An arginine on one of the target's helices meets both an aspartate and a glutamine of the starting binder, at a site that also offers other arginines, cysteines and exposed prolines. The target is an HTH luxR-type domain-containing protein from Bacteroidaceae, and the binder is a 70-residue minibinder that engages it mainly through its third helix.

Target sequence: MQTPIEFYNTPSGKVGYWKDNQSYTLSEKTVDIIEEVLTTVHDCYADAYKALEQCYIRSQQNKRYYHFLMASRFLRCNCGESDTLKWDLDRHGNVNIEQVHCPLRGSGDCRYEGIICLPQRSSVIKGRQLEVAELLAEGYSNQEIADLLYISINTVHNLIQQIKFKLRLDNTREIASWYNKTYGCV

Starting binder sequence: SLEEFDKLAEEFKERAKKTVKSPADAEALRKEFVARAKKIYEAAKASLSEDELHDFKQRIGYTGEWLASQ

Folding the sequences together gives this model.
Amino acid sequence: MQTPIEFYNTPSGKVGYWKDNQSYTLSEKTVDIIEEVLTTVHDCYADAYKALEQCYIRSQQNKRYYHFLMASRFLRCNCGESDTLKWDLDRHGNVNIEQVHCPLRGSGDCRYEGIICLPQRSSVIKGRQLEVAELLAEGYSNQEIADLLYISINTVHNLIQQIKFKLRLDNTREIASWYNKTYGCV
Amino acid sequence: SLEEFDKLAEEFKERAKKTVKSPADAEALRKEFVARAKKIYEAAKASLSEDELHDFKQRIGYTGEWLASQ
């Protein structure tokens, strides 16, 4: 059973996290945490993920360092000076991001204001894939989905495989759960 | 460079522990830190990407605010 993680900015400008009653500093060596954070950002905050890729593109050849920079930036911009960011690191990346203080907000000096910090939830799942995910969440069968979207059953199967690949999911029940967590009523 | 910044930040953290007795002391230390950090920033400006410079500005801001809160 995975426990929640609390991320925070340290006085030295690094990102720390509290896990299992111990504190750690985010570094290139904390690969598991970095990849869980980036998977969530990729799946649930697609515009922020694209911005992070562009921010650190010069480091792309050093993949471990590249991912560390991306995760650090996302966390730093969403933890704030004295607050913590609580993150339930399940496969669906359930986190509640609220506006935090940033010394650059409102200054015009940050081209990613409102994109990386306080990011809009948006999915890597778009278009026909999203329509299929919605109908799965409403309980329709693959044949019913094919009929409703005016596409073949084989196309529905292919779209479902693409969704599972993008979200790292194993079955349509998990797709439905993901959709409801992402777009369900508050 | 970022290495110079890190050394400056550590210097000022140690000074804050030793010299800050009042909010005015903390604010003076913050002002000195920001001035010196800005010089490092300006020297690095031509060799860093806009995104790296953003990271640098943000770190100056957070560290300065931390110093002022001591």

Every structure here is modelled, and every verdict on binding is a prediction from those models, not a measurement. Each trial alters the best design so far, called the reference, and is judged against it.

Trial 1 makes K57S/E65Q. Binder K57 rests against target L104, while binder E65 hydrogen-bonds to target H101 and lies near the like-charged E81. With this pair, the binder is predicted to end up binding worse. The variant has no reliable placement on the target, so neither substitution can be singled out. Any relief of charge repulsion apparently fails to cover the cost.

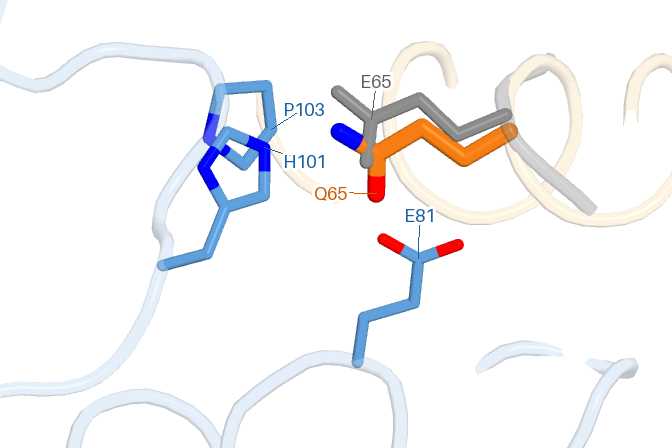
E65Q, overlaid on the earlier design's pose, with the old side chain gray, the new one orange and target E81, H101 and P103 blue. Throughout, dashed lines are the polar contacts of just the one model drawn; the text counts only contacts that most of the models share.

Trial 2 makes G61D in the third helix, where the glycine only grazes target P103. The G61D variant shows poorer predicted binding. Its bound position is uncertain, but a charged side chain may fit badly so close to a nonpolar proline ring.

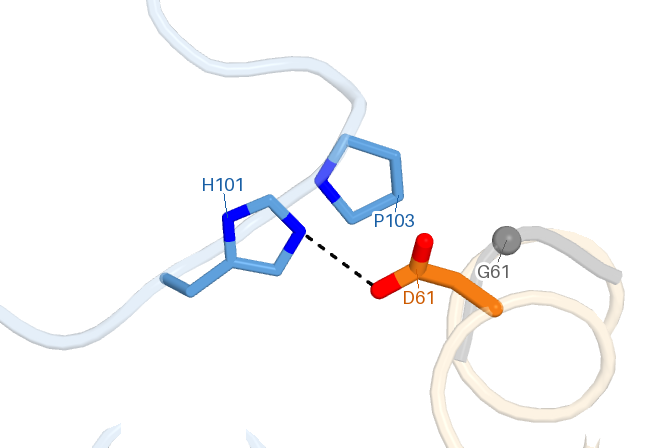
G61D beside target H101 and P103.

Trial 3 makes D51M near the start of that helix, where the aspartate lies against target C55. Engineered into the reference, the substitution is expected to loosen binding. Methionine reaches target C55, Y56 and Y112, and binder R59 and Y62 gain contacts, but binder H54 loses its packing against target R73. The longer side chain may shift the helix, so added contacts need not mean a better fit.

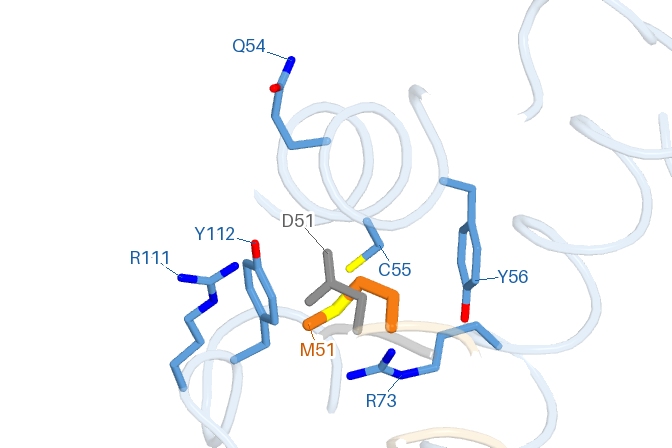
D51M among target C55, Y56, R73 and Y112.

Trial 4 combines E50L/D51S/K57F. Binder E50 forms a salt bridge with target R111, while D51 and K57 touch target C55 and L104, respectively. Within the binding region, these changes strongly disfavor binding in the model. No dependable complex emerges. Removing two acids from a helix facing an arginine-rich surface is a plausible cause, though the three effects cannot be separated.

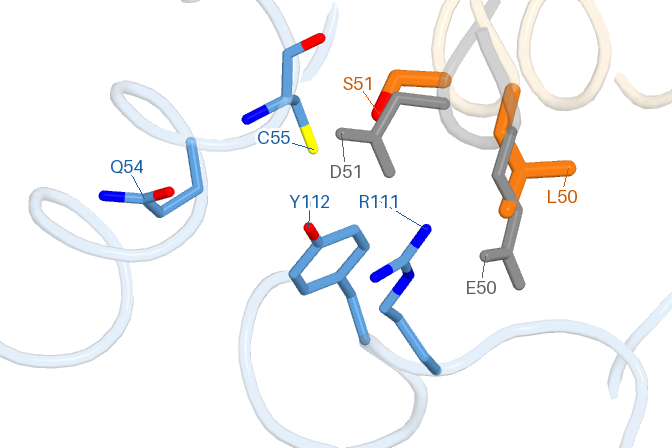
D51S and E50L near target Q54, C55, R111 and Y112.

Trial 5 combines L48V/H54L/Q58E. Binder L48, in a loop, has no lasting target contact. Binder H54 hydrogen-bonds to target R73 and nestles against L104 and C110, and binder Q58 hydrogen-bonds to target R76 and touches C102. The prediction flags a possible large loss of affinity. The model cannot place this variant with confidence. Disrupted hydrogen bonding at 54 and 58 may be responsible, and the starting design remains the reference.

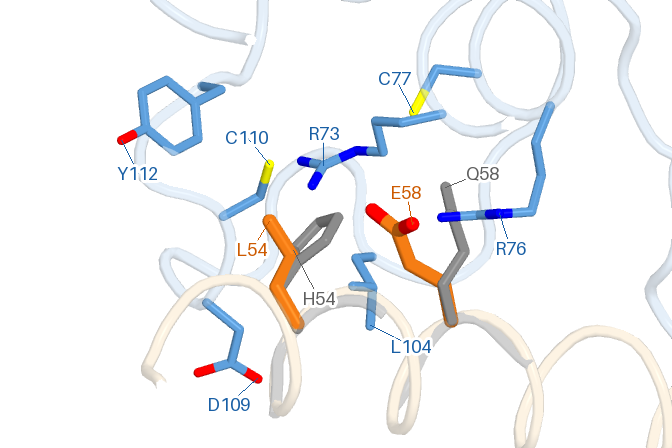
Q58E and H54L, overlaid on the earlier design's pose, with target R73, R76, L104 and C110.

Trial 6 makes K18R/T63M. Binder K18, in the first helix, makes no steady contact, and T63, in the third, just brushes target P11. As for this pair, the binder ends up with better predicted binding, and both substitutions are carried forward. M63 packs against target P11 and S12 and forms a backbone-to-backbone hydrogen bond with P11, while R18 stays off the interface. Binder D51 gains a salt bridge with target R111, and binder Y62 loses its hydrogen bond to the backbone of target H101. Methionine covering a proline ring is an attractive explanation, but this trial alone cannot assign the credit.

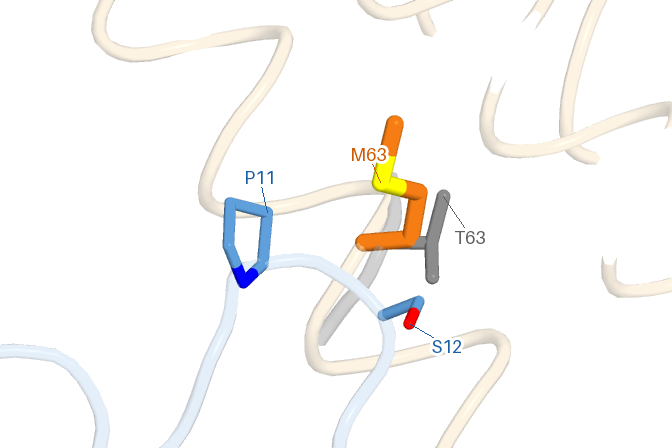
T63M beside target P11 and S12.

Trial 7 makes K21R at a binder loop position with no persistent target contact. The K21R variant shows better computed binding and becomes the reference. The arginine does not engage the target either, although binder Y62 trades a hydrogen bond to the backbone of target R76 for one to that of H101. The contacts do not clearly explain the gain.

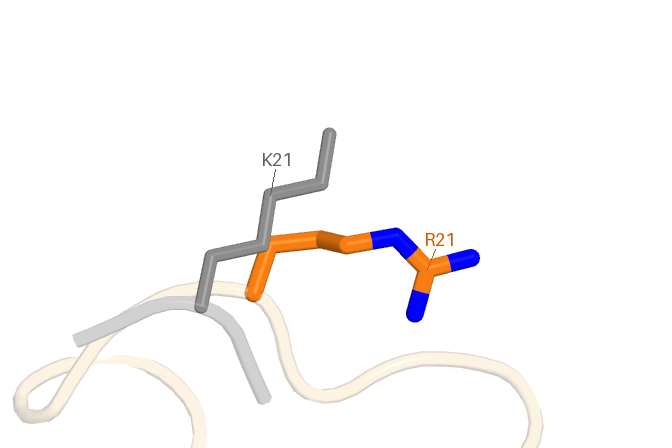
K21R, with no target residue close enough to draw.

Trial 8 makes M63T, taking the methionine away from target P11 and S12. Built into the reference, the reversion is predicted to loosen binding greatly, so M63 stays. Threonine hydrogen-bonds to the backbone of target P11, and binder D6, A9 and R59 pick up contacts, while binder Q58 leaves target L104. This trial isolates position 63, and suggests that nonpolar packing on this target loop is worth more than a short polar side chain can supply.

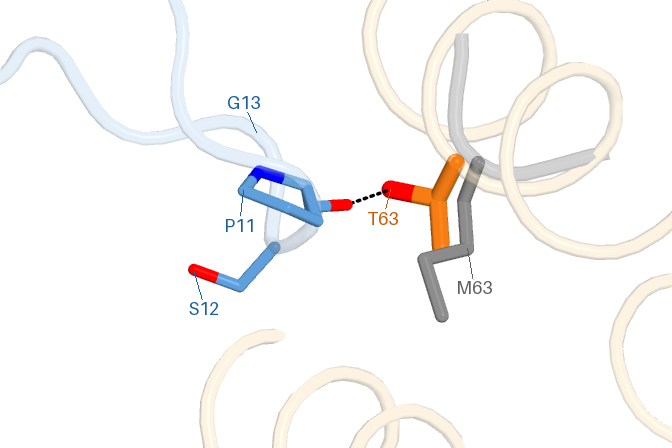
M63T beside target P11, S12 and G13.

Trial 9 makes E65R. The binder's glutamate touches and hydrogen-bonds to target H101, close to the acidic E81. This charge reversal within the binding region disfavors modelled binding. Arginine still lies against target H101 and bonds to its backbone, but forms no salt bridge with E81, and binder H54 loses its packing on target R73. Together with trial 1, this suggests that glutamate suits the histidine well enough to offset the nearby like charge.

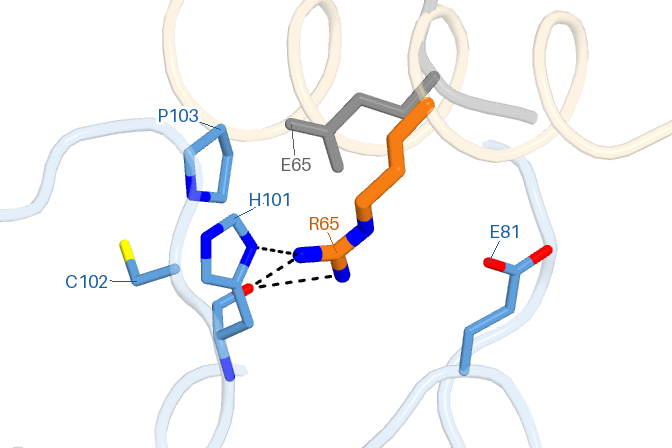
E65R near target E81, H101, C102 and P103.

Trial 10 makes R59S in the third helix, where the arginine hydrogen-bonds to the backbone of target S12 and lies over G13. R59S is flagged for a possible large drop in predicted affinity. Serine scarcely reaches that stretch. Binder D51 also loses its salt bridge, and binder D55 and Y62 lose packing with target Y56 and R76, respectively. The long arginine probably helps seat the whole helix.

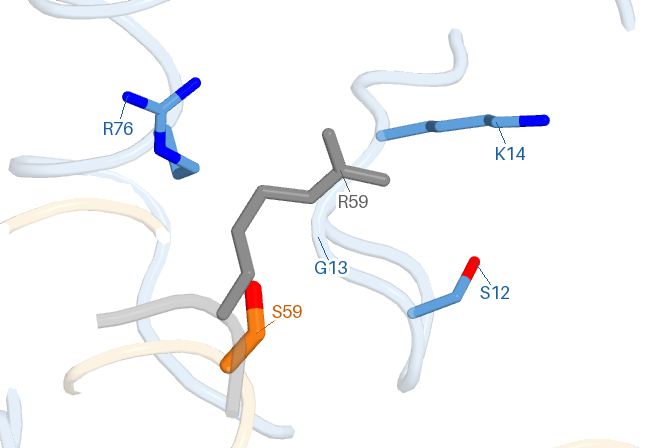
R59S near target S12, G13, K14 and R76.

Trial 11 makes D51N, replacing an aspartate that touches target C55 and now pairs with R111. As for D51N, the binder is expected to end up binding worse. Asparagine stays against target C55 and hydrogen-bonds to its backbone, but the salt bridge disappears and binder K57 leaves target L104. Keeping the bulk without the charge seems a poor exchange.

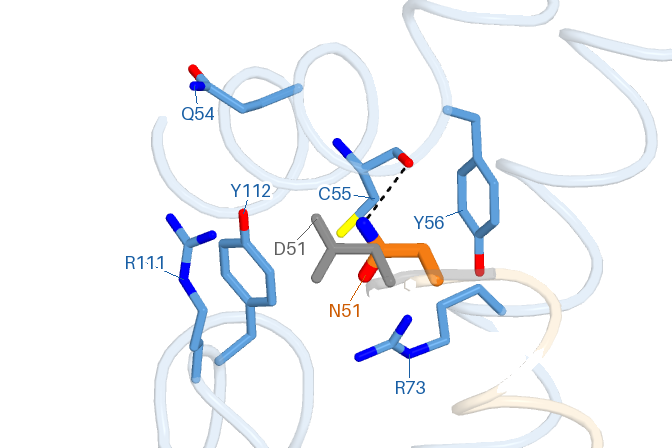
D51N among target C55, Y56, R111 and Y112.

Trial 12 makes D51G, removing the same side chain from target C55 and R111 altogether. The D51G variant shows better predicted binding and becomes the reference. Glycine forms a backbone-to-backbone hydrogen bond with target C55, and neighboring binder E52 now hydrogen-bonds to target Y65 and touches both it and L69. Glycine usually costs helix stability, but here it probably permits a close approach that methionine and asparagine do not, outweighing the lost salt bridge.

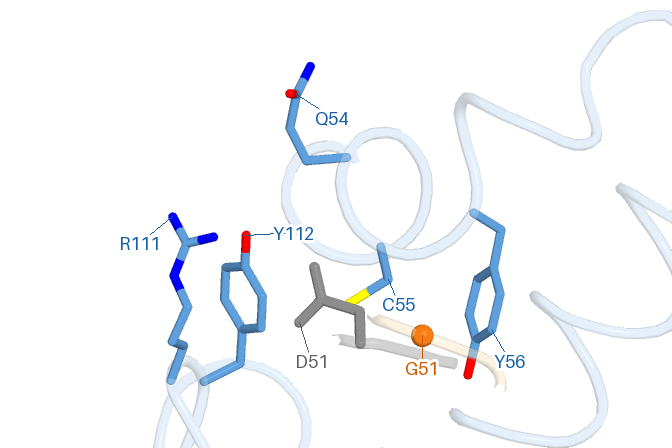
D51G among target Q54, C55, Y56 and R111.

Trial 13 combines S49E/F56M/Y62I. Binder S49, in the loop before the third helix, touches target R58, and binder F56 has no steady contact. Binder Y62 lies against target R76 and P103 and bonds to the backbone of H101. Engineered into the reference, the trio tightens computed binding, and all three are kept. E49 hydrogen-bonds to the backbone of target I57, R58 and S59 and to the S59 side chain. M56 stays out of contact, I62 fits against target G13, R76 and P103, and binder M63 loses its backbone hydrogen bond. A carboxylate suits a run of backbone NH groups, but the gain belongs to the set.

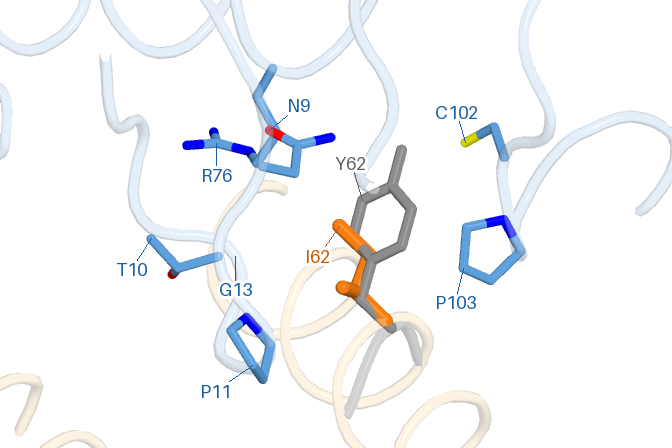
Y62I among target P11, G13, R76 and P103.

Trial 14 makes E49Q, neutralizing the glutamate that bonds to target I57 through S59 and packs against Y56 and R58. This substitution within the binding region has a roughly neutral influence on predicted binding, and E49 is retained. Glutamine keeps the packing and the bonds to the target's R58 backbone and S59 side chain. The backbone of binder S47 gains a bond to target R58, while binder E52 loses packing on target Y65. Reach and hydrogen bonding seem to matter more here than charge.

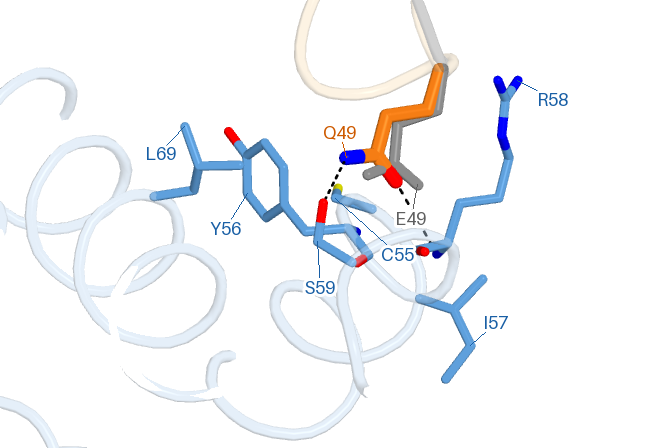
E49Q beside target Y56, I57, R58 and S59.

Trial 15 makes F5W/E52R. Binder F5, in the first helix, lightly touches target S12, and binder E52 contacts and hydrogen-bonds to target Y65. The model flags a possible affinity loss, and the pair is dropped. W5 settles against target S12, R52 keeps a bond to target Y65 while reaching Y56 and L69, and binder M63 regains its backbone bond. These contacts do not explain the loss, though added positive charge may be unwelcome on a basic surface.

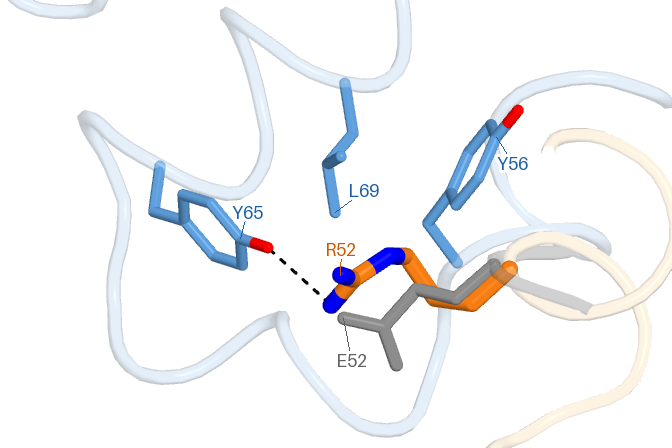
E52R near target Y56, Y65 and L69.

The best design overall is that of trial 13, which carries K18R/K21R/S49E/D51G/F56M/Y62I/T63M. Its interface is modelled with confidence, and it is predicted to bind far better than the starting design.

Final binder sequence: SLEEFDKLAEEFKERAKRTVRSPADAEALRKEFVARAKKIYEAAKASLEEGELHDMKQRIGIMGEWLASQ

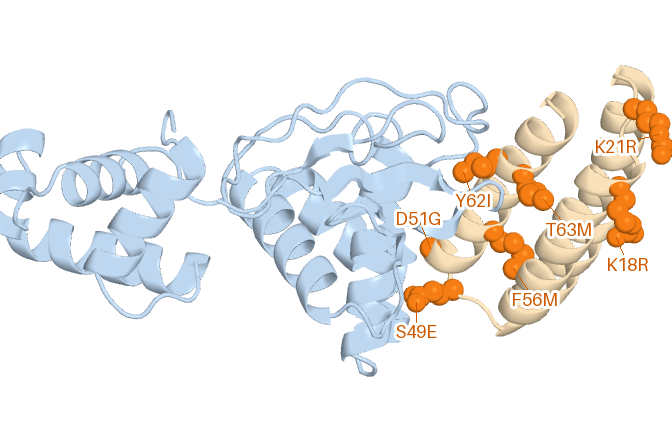
The whole final complex, with the target pale blue, the binder pale orange and the side chains that differ from the start as orange spheres.

For this target, the predictions favor a helix with a polar, partly acidic face toward the arginines. Binder E50 pairs with target R111, binder D55 with target R73 and R76, and binder H54 and Q58 hydrogen-bond to those last two. Binder K57 meets target L104 and D109, though none of these five binder positions is tested alone. At the start of the helix, the models favor glycine at 51 against target C55, with a long polar side chain, glutamate or glutamine, at 49 and glutamate retained at 52. Farther along, they favor arginine at 59 and methionine at 63 against target P11 to G13, and glutamate at 65 beside target H101, while accommodating isoleucine at 62.

The predictions argue most clearly against short polar side chains at binder positions 59 and 63, and against replacing several of the helix's polar contacts at once. They also disfavor methionine or asparagine at 51, aspartate at 61 and arginine at 65.